Mutational analysis of a minibinder against an Rrf2 family protein

Target, an Rrf2 family protein from Bacillota (possibly a single domain): MKYSTKYSDAIHILAYIHLFKGSDLSSDRIAQSVETNPAYVRRIMSDLRVSGLLASQRGKPNPTLTREPKDISLLDIYASVEKEHQLLHVDKKTNPNCMIGGNIQNVLETTYASLQQKIEAEMAAISLQSIIEGIQQSANNESE

Starting minibinder, 63 residues: NELTKEERLDVAFDEMYEEYLRVKAKSKGDEEEDRALRERLRRIALAYGLSDDDFDDLYAAIQ

The predicted pose of the binder on its target:
């Protein structure tokens, strides 16, 4: 089973841009931190810019956050980089002439919608600032 | 304050991607529109001093 790390990488990129403000913020340098290729980082950064979380002047290579990290939620980041917001998908190809197959889709659609709403509420309650603070705390514990 | 090649790739890609999204939002999907769009994106890359090979790589990443 395969899953995307795009959400994780978007959070990483935003944290990097904030923490290394004033340094080389090229896709190449950021890709070294993520351990991925620059084309992938470029695409994510462009999605973040289109959504309004990153800004830069046309023709200038210096991206900045448009808000303080405390004002950027994990839901904001999720919405910026994930086209398909649904995490859970109901199988739409069940037998409609079966008591189970004919009824399970609607039941799971309702159940999954409730789970999705709860997950999104929790994402909205977590800020990029809290992630950055967690990174800094972890790094300080190792360097002492 | 000349841009490095990596910086030119970054700023070109941002401009190309923004234009791509803008045009695709209004596209009818015909071949002539697609060809015209590709050429406009190529012009953006060339304006930043990038080669046709660089353009091909950036264009592949948009799609």
């Amino acid at each position: 089973m395969k899953y995307s790390t795009k959400y994780s990488d978007a959070i990483h990129i935003l944290a990097y841009i904030h923490l290394f403000k004033g340094s080389d913020l090229s896709s190449d340098r950021i890709a070294q931190s993520v351990e991925t290729n620059p084309a992938y980082v470029r695409r994510i950064m462009s999605d973040l810019r289109v959504s309004g979380l990153l800004a830069s002047q046309r023709g200038k290579p210096n991206p900045t956050l448009t808000r303080e990290p405390k004002d950027i939620s994990l839901l904001d980041i999720y919405a910026s980089v994930e086209k398909e917001h649904q995490l859970l998908h109901v199988d739409k190809k069940t037998n409609p002439n079966c008591m189970i197959g004919g009824n399970i889709q609607n039941v799971l659609e309702t159940t999954y919608a409730s789970l999705q709403q709860k997950i999104e509420a929790e994402m909205a309650a977590i800020s990029l600032q809290s992630i950055i603070e967690g990174i800094q705390q972890s790094a300080n514990n190792e360097s002492e | 304050n000349e841009l490095t090649k990596e910086e030119r790739l970054d700023v070109a890609f941002d401009e190309m991607y923004e234009e791509y999204l803008r045009v695709k939002a209004k596209s009818k999907g015909d071949e002539e529109e697609d060809r015209a769009l590709r050429e406009r994106l190529r012009r953006i890359a060339l304006a930043y001093g990038l080669s046709d090979d660089d353009f091909d790589d950036l264009y592949a990443a948009i799609q």

The target site combined helical residues, including Ser27, Asp28, Arg42, Arg43, Met45, Ser46, Arg49 and Val50, with a loop spanning Ser56 to Pro63. The starting binder met it mainly through helix 1. The structures and outcomes described here are predictions from a structural model, plausible but not verified by measurement. Each variant carried binder mutations made in the reference, meaning the best design up to that point, and was compared with it.

1. E6H+D10Y. Binder Glu6 lay against the like-charged target Asp28, binder Asp10 hydrogen-bonded to target Ser27, and both formed salt bridges with target Arg42. With these mutations in place, the binder was predicted to fall far short of the reference. The variant could not be placed reliably on the target. Losing both acidic partners of that arginine was a plausible cause, although the two mutations were not separated.

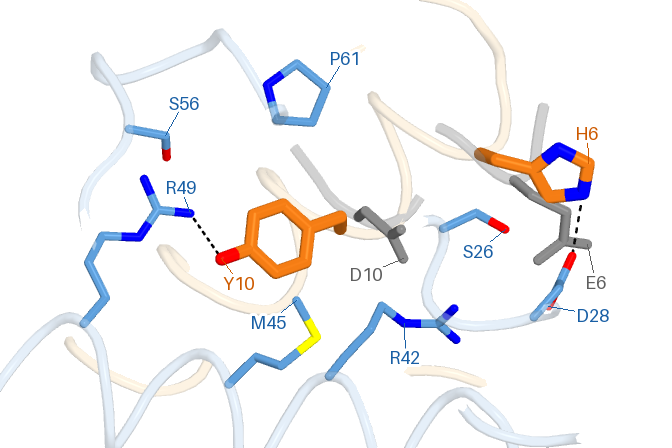
D10Y and E6H, with old side chains in gray, new ones in orange and target residues, including Asp28, Arg42 and Pro61, in blue. Throughout, dashed lines are the polar contacts of just the one model drawn; the description keeps to bonds found in a majority of the models.

2. E2N+D14W. Binder Glu2 had no persistent target contact, while Asp14 hydrogen-bonded to target Ser46 and formed a salt bridge with target Arg49. Swapped into the reference, the pair boosted predicted binding and was carried forward. Binder Asn2 remained unengaged and Phe13 lost contact with target Ser46, but Trp14 lay against target Met45, Arg49, Pro61 and Pro63. Covering this largely nonpolar patch with an indole ring probably outweighed the lost polar bonds.

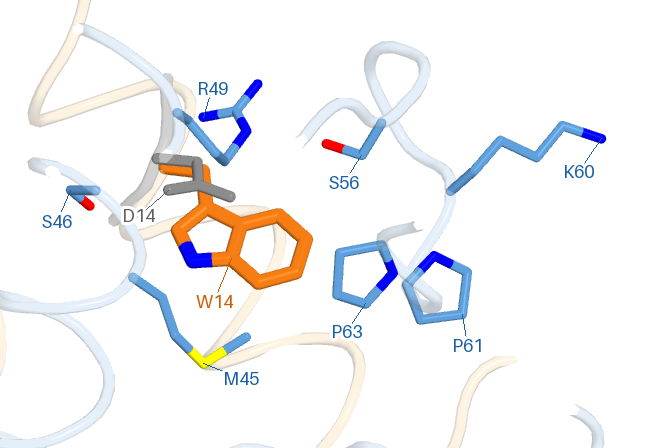
D14W with target Met45, Ser46, Arg49, Pro61 and Pro63.

3. Y17L. Binder Tyr17 hydrogen-bonded to target Arg43 and Asp47 and rested on target Arg43 and Ser46. In the computational screen, Y17L was predicted to strengthen binding, and the variant became the reference. Leu17 contacted target Ser46 and Arg49. Binder Phe13 exchanged target Arg43 for Met45 and Ser46, binder Asp10 reached target Pro61, and binder Leu3 and Glu15 lost some packing. The smaller side chain may have let helix 1 settle more favorably.

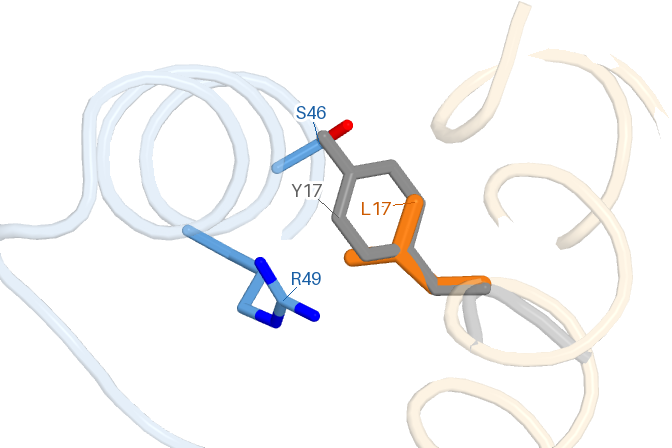
Y17L with target Ser46 and Arg49, the old binder superimposed on the new pose.

4. E6P+L21I+A47G. Binder Glu6 touched target Asp28, binder Leu21 touched target Arg49 and Val50, and binder Ala47, in helix 2, had no lasting target contact. There was reason to expect much weaker binding from this combination, and it was dropped. Ile21 kept the leucine's contacts, Pro6 only grazed target Asp28, and binder Glu18 no longer rested on target Ser56. Proline and glycine can both destabilize helices, but the loss could not be assigned to one mutation.

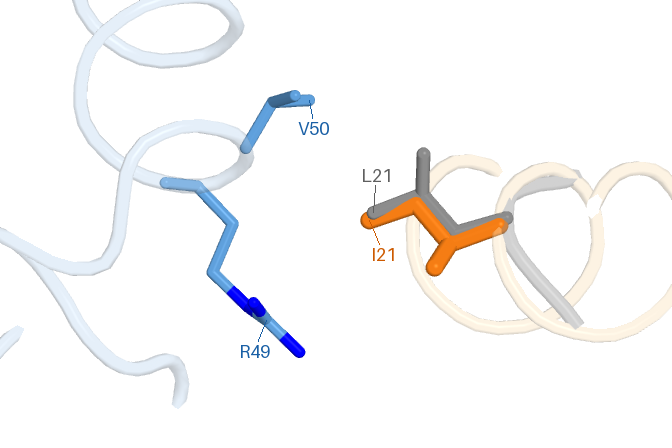
L21I with target Arg49 and Val50.

5. D10T. Binder Asp10 contacted target Ser26 and Pro61, hydrogen-bonded to the backbone and side chain of target Ser27, and paired with target Arg42. With D10T, predicted affinity fell, so aspartate was retained. Thr10 kept the backbone hydrogen bond but lost the side-chain bond and the salt bridge, suggesting that a neutral hydroxyl could do only part of the carboxylate's work.

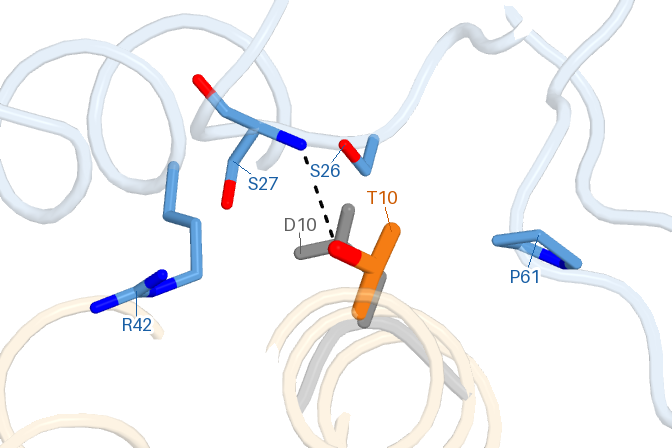
D10T with target Ser26, Ser27, Arg42 and Pro61.

6. E6A. Binder Glu6 sat against target Asp28, bringing two negative charges together. With E6A in place, the modelled binder underperformed the reference and was set aside. Ala6 scarcely reached the aspartate. Any relief of repulsion was apparently outweighed by lost packing or by lost attraction to target Arg42, the glutamate's partner in the starting design.

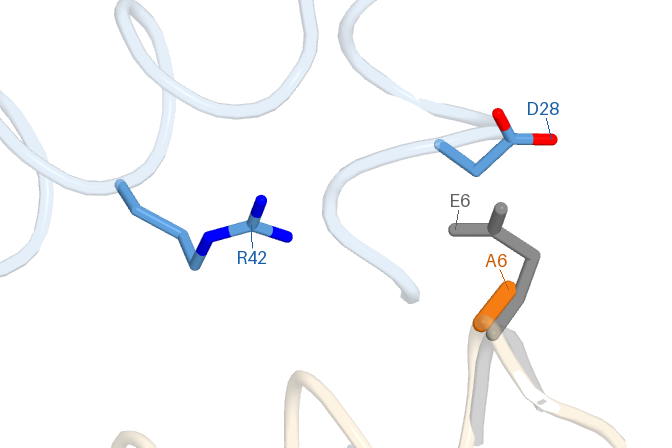
E6A with target Asp28 and Arg42.

7. E6P+V11A. Binder Glu6 adjoined target Asp28, and binder Val11 lay on the target loop at Gly59, Lys60 and Pro61. Introduced into the reference, these mutations severely impaired predicted binding and were not kept. No dependable binding arrangement emerged. Proline at position 6, shared with variant 4, was a likely contributor, while the effect of V11A remained unresolved.

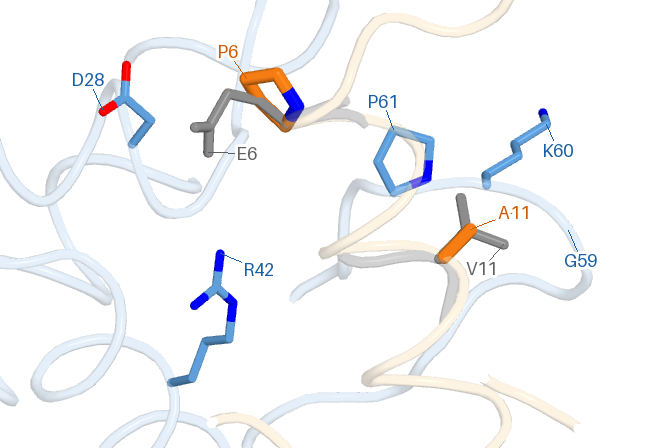
V11A and E6P overlaid on the earlier design's pose, with target Asp28, Arg42, Gly59, Lys60 and Pro61.

8. E7Q+A60E. Binder Glu7 made marginal contact with target Pro61, as did binder Ala60, in helix 3, with target Arg43. The screen predicted that the pair would greatly weaken binding, and the reference stood. Gln7 settled against target Pro61, Glu60 still only brushed target Arg43, and binder Glu18 lost its packing against target Ser56. These small changes did not explain so large a loss.

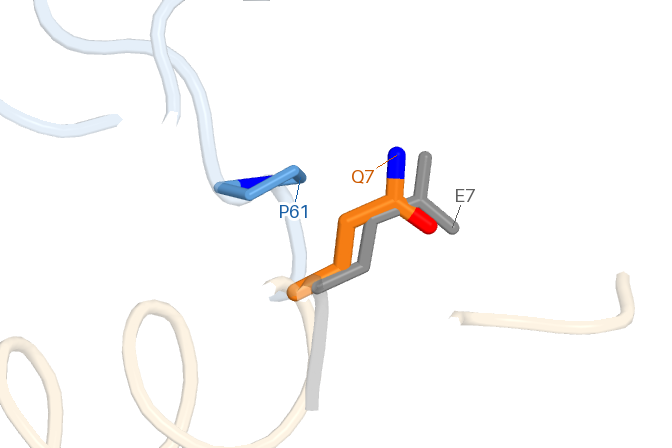
E7Q with target Pro61.

9. L9M. Binder Leu9, in helix 1, made only glancing contact with target Arg42. There was reason to expect that methionine would make binding much weaker, and it was rejected. The model gave no reliable complex. The leucine's slight target contact did not account for this, although a role in the binder's own packing was possible.

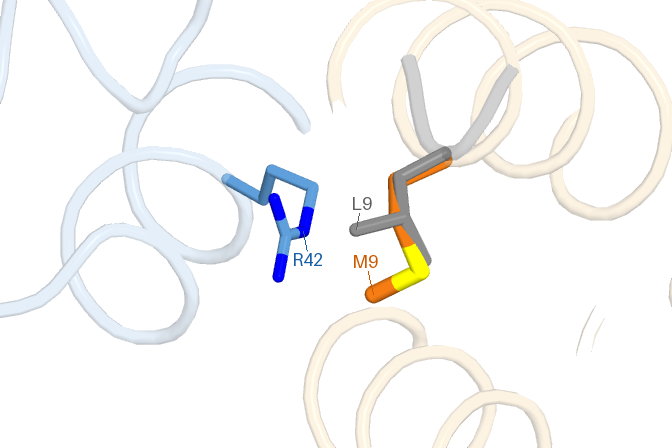
L9M with target Arg42.

10. E6Y+R40E. Binder Glu6 touched target Asp28, whereas binder Arg40, in helix 2, had no regular partner on the target. With both mutations, computed affinity fell sharply, and neither was retained. The binding orientation was uncertain. The result fitted a preference for glutamate at position 6, but the charge reversal might also have disturbed the binder itself.

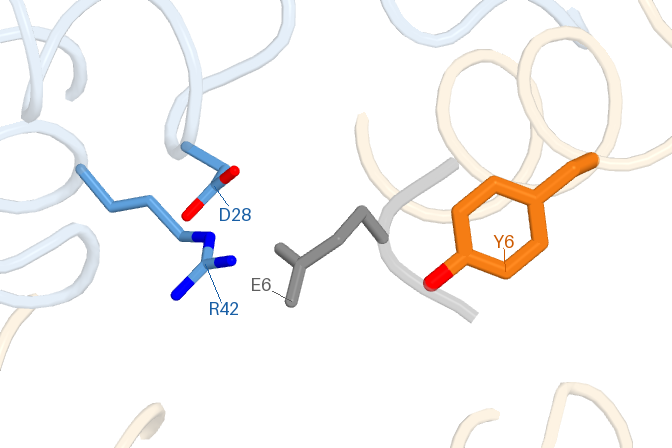
E6Y overlaid on the earlier design's pose, with target Asp28 and Arg42.

11. V11A+L21I+R22E. Binder Val11 contacted target Gly59, Lys60 and Pro61, binder Leu21 contacted target Arg49 and Val50, and binder Arg22 had no stable target contact. With all three in place, the binder was predicted to outperform the reference, which it replaced. Glu22 formed a salt bridge with target Arg58, Ile21 preserved the leucine's contacts, and Ala11 touched only target Gly59. Binder Trp14 gained target Lys60 while losing target Arg49 and a hydrogen bond to the target Pro61 backbone. Binder Glu6 and Glu15 gained packing against target Pro38 and Arg58, respectively. Better charge matching and more room beside the loop may both have helped.

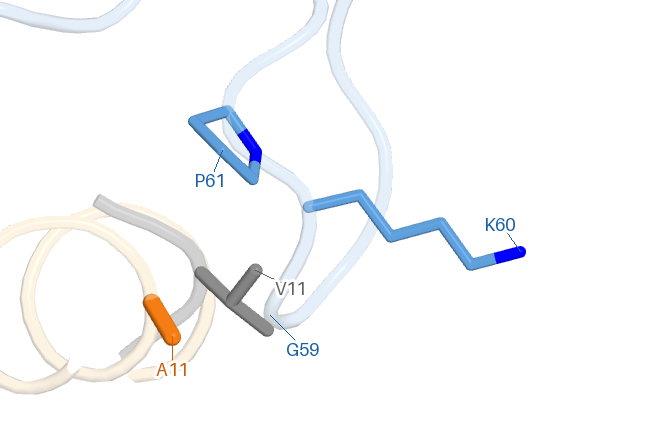
V11A with target Gly59, Lys60 and Pro61.

12. W14D+E22R. Binder Trp14 lay among target Met45, Ser56, Lys60, Pro61 and Pro63, and binder Glu22 paired with target Arg58. Swapped back into the reference, the starting residues strongly impaired predicted binding and were discarded. No well-defined complex was obtained. Removing the large ring and placing a positive charge near target Arg58 could each have contributed.

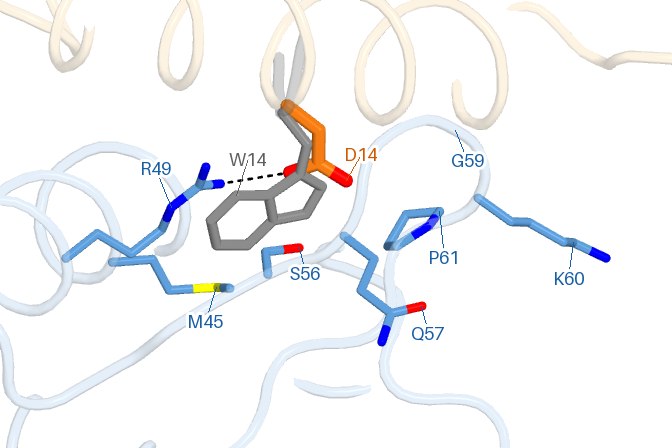
W14D with target Met45, Arg49, Ser56, Lys60 and Pro61.

13. E6P. Binder Glu6 now contacted target Asp28 and Pro38 and formed a salt bridge with target Arg42. In the screen, E6P was predicted to weaken binding greatly, and glutamate stayed. The variant had no trustworthy placement. Proline removed the charge and probably distorted the early part of helix 1, which would explain a larger penalty than alanine's and could account for variants 4 and 7.

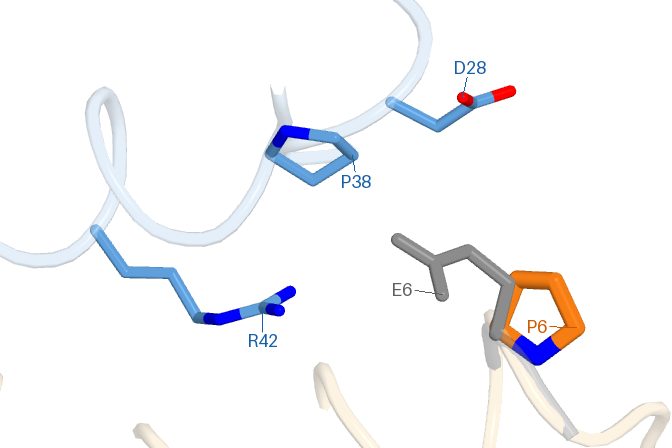
E6P overlaid on the earlier design's pose, with target Asp28, Pro38 and Arg42.

14. F13L. Binder Phe13 rested on target Arg42 and Ser46. There was reason to expect weaker binding with leucine, and it was not adopted. Leu13 kept only the arginine contact, and binder Asp10 and Glu15 lost packing while binder Leu9 and Trp14 gained some. The broader aromatic ring probably covered this target helix better.

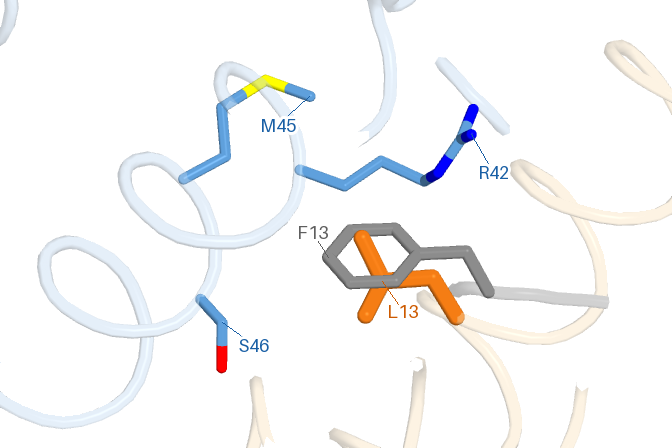
F13L with target Arg42, Met45 and Ser46.

15. A11V+W14D+L17Y. Binder Ala11 touched target Gly59, binder Trp14 spanned target Met45 and the loop, and binder Leu17 touched target Ser46 and Arg49. With these reversions, modelled affinity fell steeply, leaving the reference in place. The binder shifted on the target. Val11 and Tyr17 recovered their starting contacts, and Asp14 its salt bridge with target Arg49, but binder Glu18 lost a hydrogen bond to target Ser56. The restored polar bonds apparently could not replace the tryptophan and leucine packing.

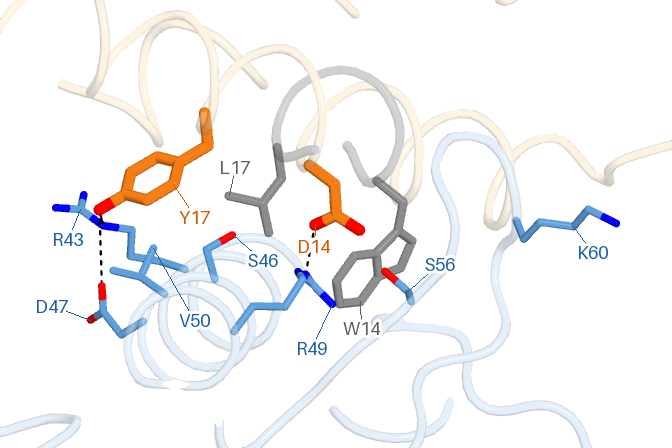
W14D and L17Y with target Arg43, Ser46, Asp47, Arg49, Val50 and Ser56.

16. A47G. Binder Ala47, in helix 2, made no sustained contact with the target. With A47G in place, the binder roughly matched the reference in predicted binding, and alanine was kept. Gly47 was likewise unengaged, suggesting that this mutation had contributed little to the loss in variant 4.

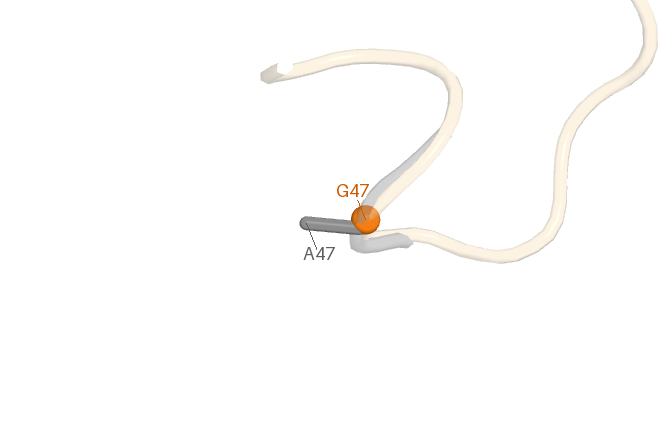
A47G, with no target residue near enough to be drawn.

17. R38K. Binder Arg38, also in helix 2, had no consistent target partner. Substituted into the reference, lysine did not appreciably alter predicted binding and was not carried forward. Lys38 gained no lasting contact, and keeping the charge away from the interface presumably changed little.

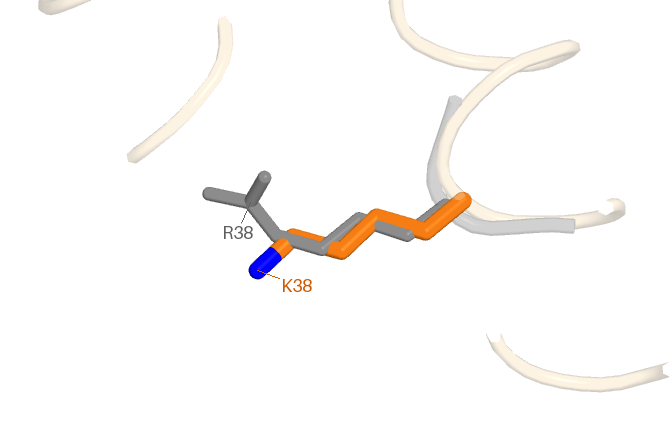
R38K, with no target residue within drawing range.

18. D10N+E18D. Binder Asp10 engaged target Ser26, Ser27, Arg42 and Pro61. Binder Glu18 paired with target Arg49, hydrogen-bonded to target Ser56 and lay against target Arg58. The screen predicted much weaker binding, and the reference was retained. Asp18 kept both polar interactions but lost the packing. Asn10 hydrogen-bonded to the target Pro61 backbone instead of target Ser27, and neither it nor binder Glu6 formed a salt bridge with target Arg42. Together with D10T, this pointed to a need for charge at position 10, although the shorter Asp18 may have added to the loss.

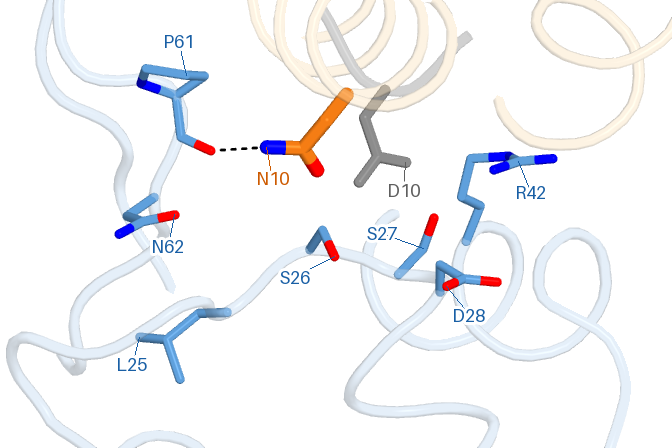
D10N with target Ser26, Ser27, Asp28, Arg42 and Pro61.

The best design overall was variant 11, which carried E2N+V11A+D14W+Y17L+L21I+R22E. Its interface was modelled with confidence, and it was predicted to bind far better than the starting design.

Final sequence: NNLTKEERLDAAFWEMLEEYIEVKAKSKGDEEEDRALRERLRRIALAYGLSDDDFDDLYAAIQ

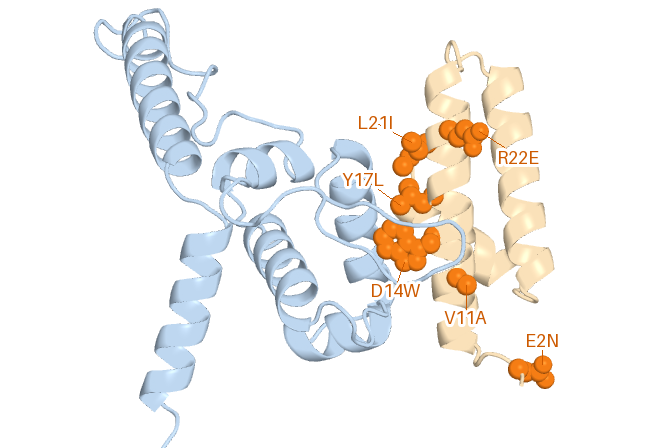
The whole final complex, with the target in pale blue, the binder in pale orange and side chains that differ from the start as orange spheres.

For this target, the predictions favored a binder helix with a nonpolar center and acidic ends. At one end, binder Glu6 and Asp10 paired with target Arg42, and the aspartate also held target Ser27. In the center, the preferred binder residues were an aromatic Phe13 over target Arg42 and Ser46, a large Trp14 between target Met45 and the loop prolines, and leucine rather than tyrosine at position 17. At the other end, binder Glu15, Glu18, Glu19 and Glu22 gathered around target Arg58, with Glu18 also reaching target Arg49. A small Ala11 and an aliphatic Ile21 completed this binder face, although their contributions, like those of Trp14 and Glu22, were never tested alone.

The predictions argued against removing the carboxylate at binder position 6 or 10, and strongly against proline at position 6. They also disfavored leucine at position 13, combinations that returned aspartate to position 14, and methionine in place of binder Leu9, despite that residue's slight contact with the target.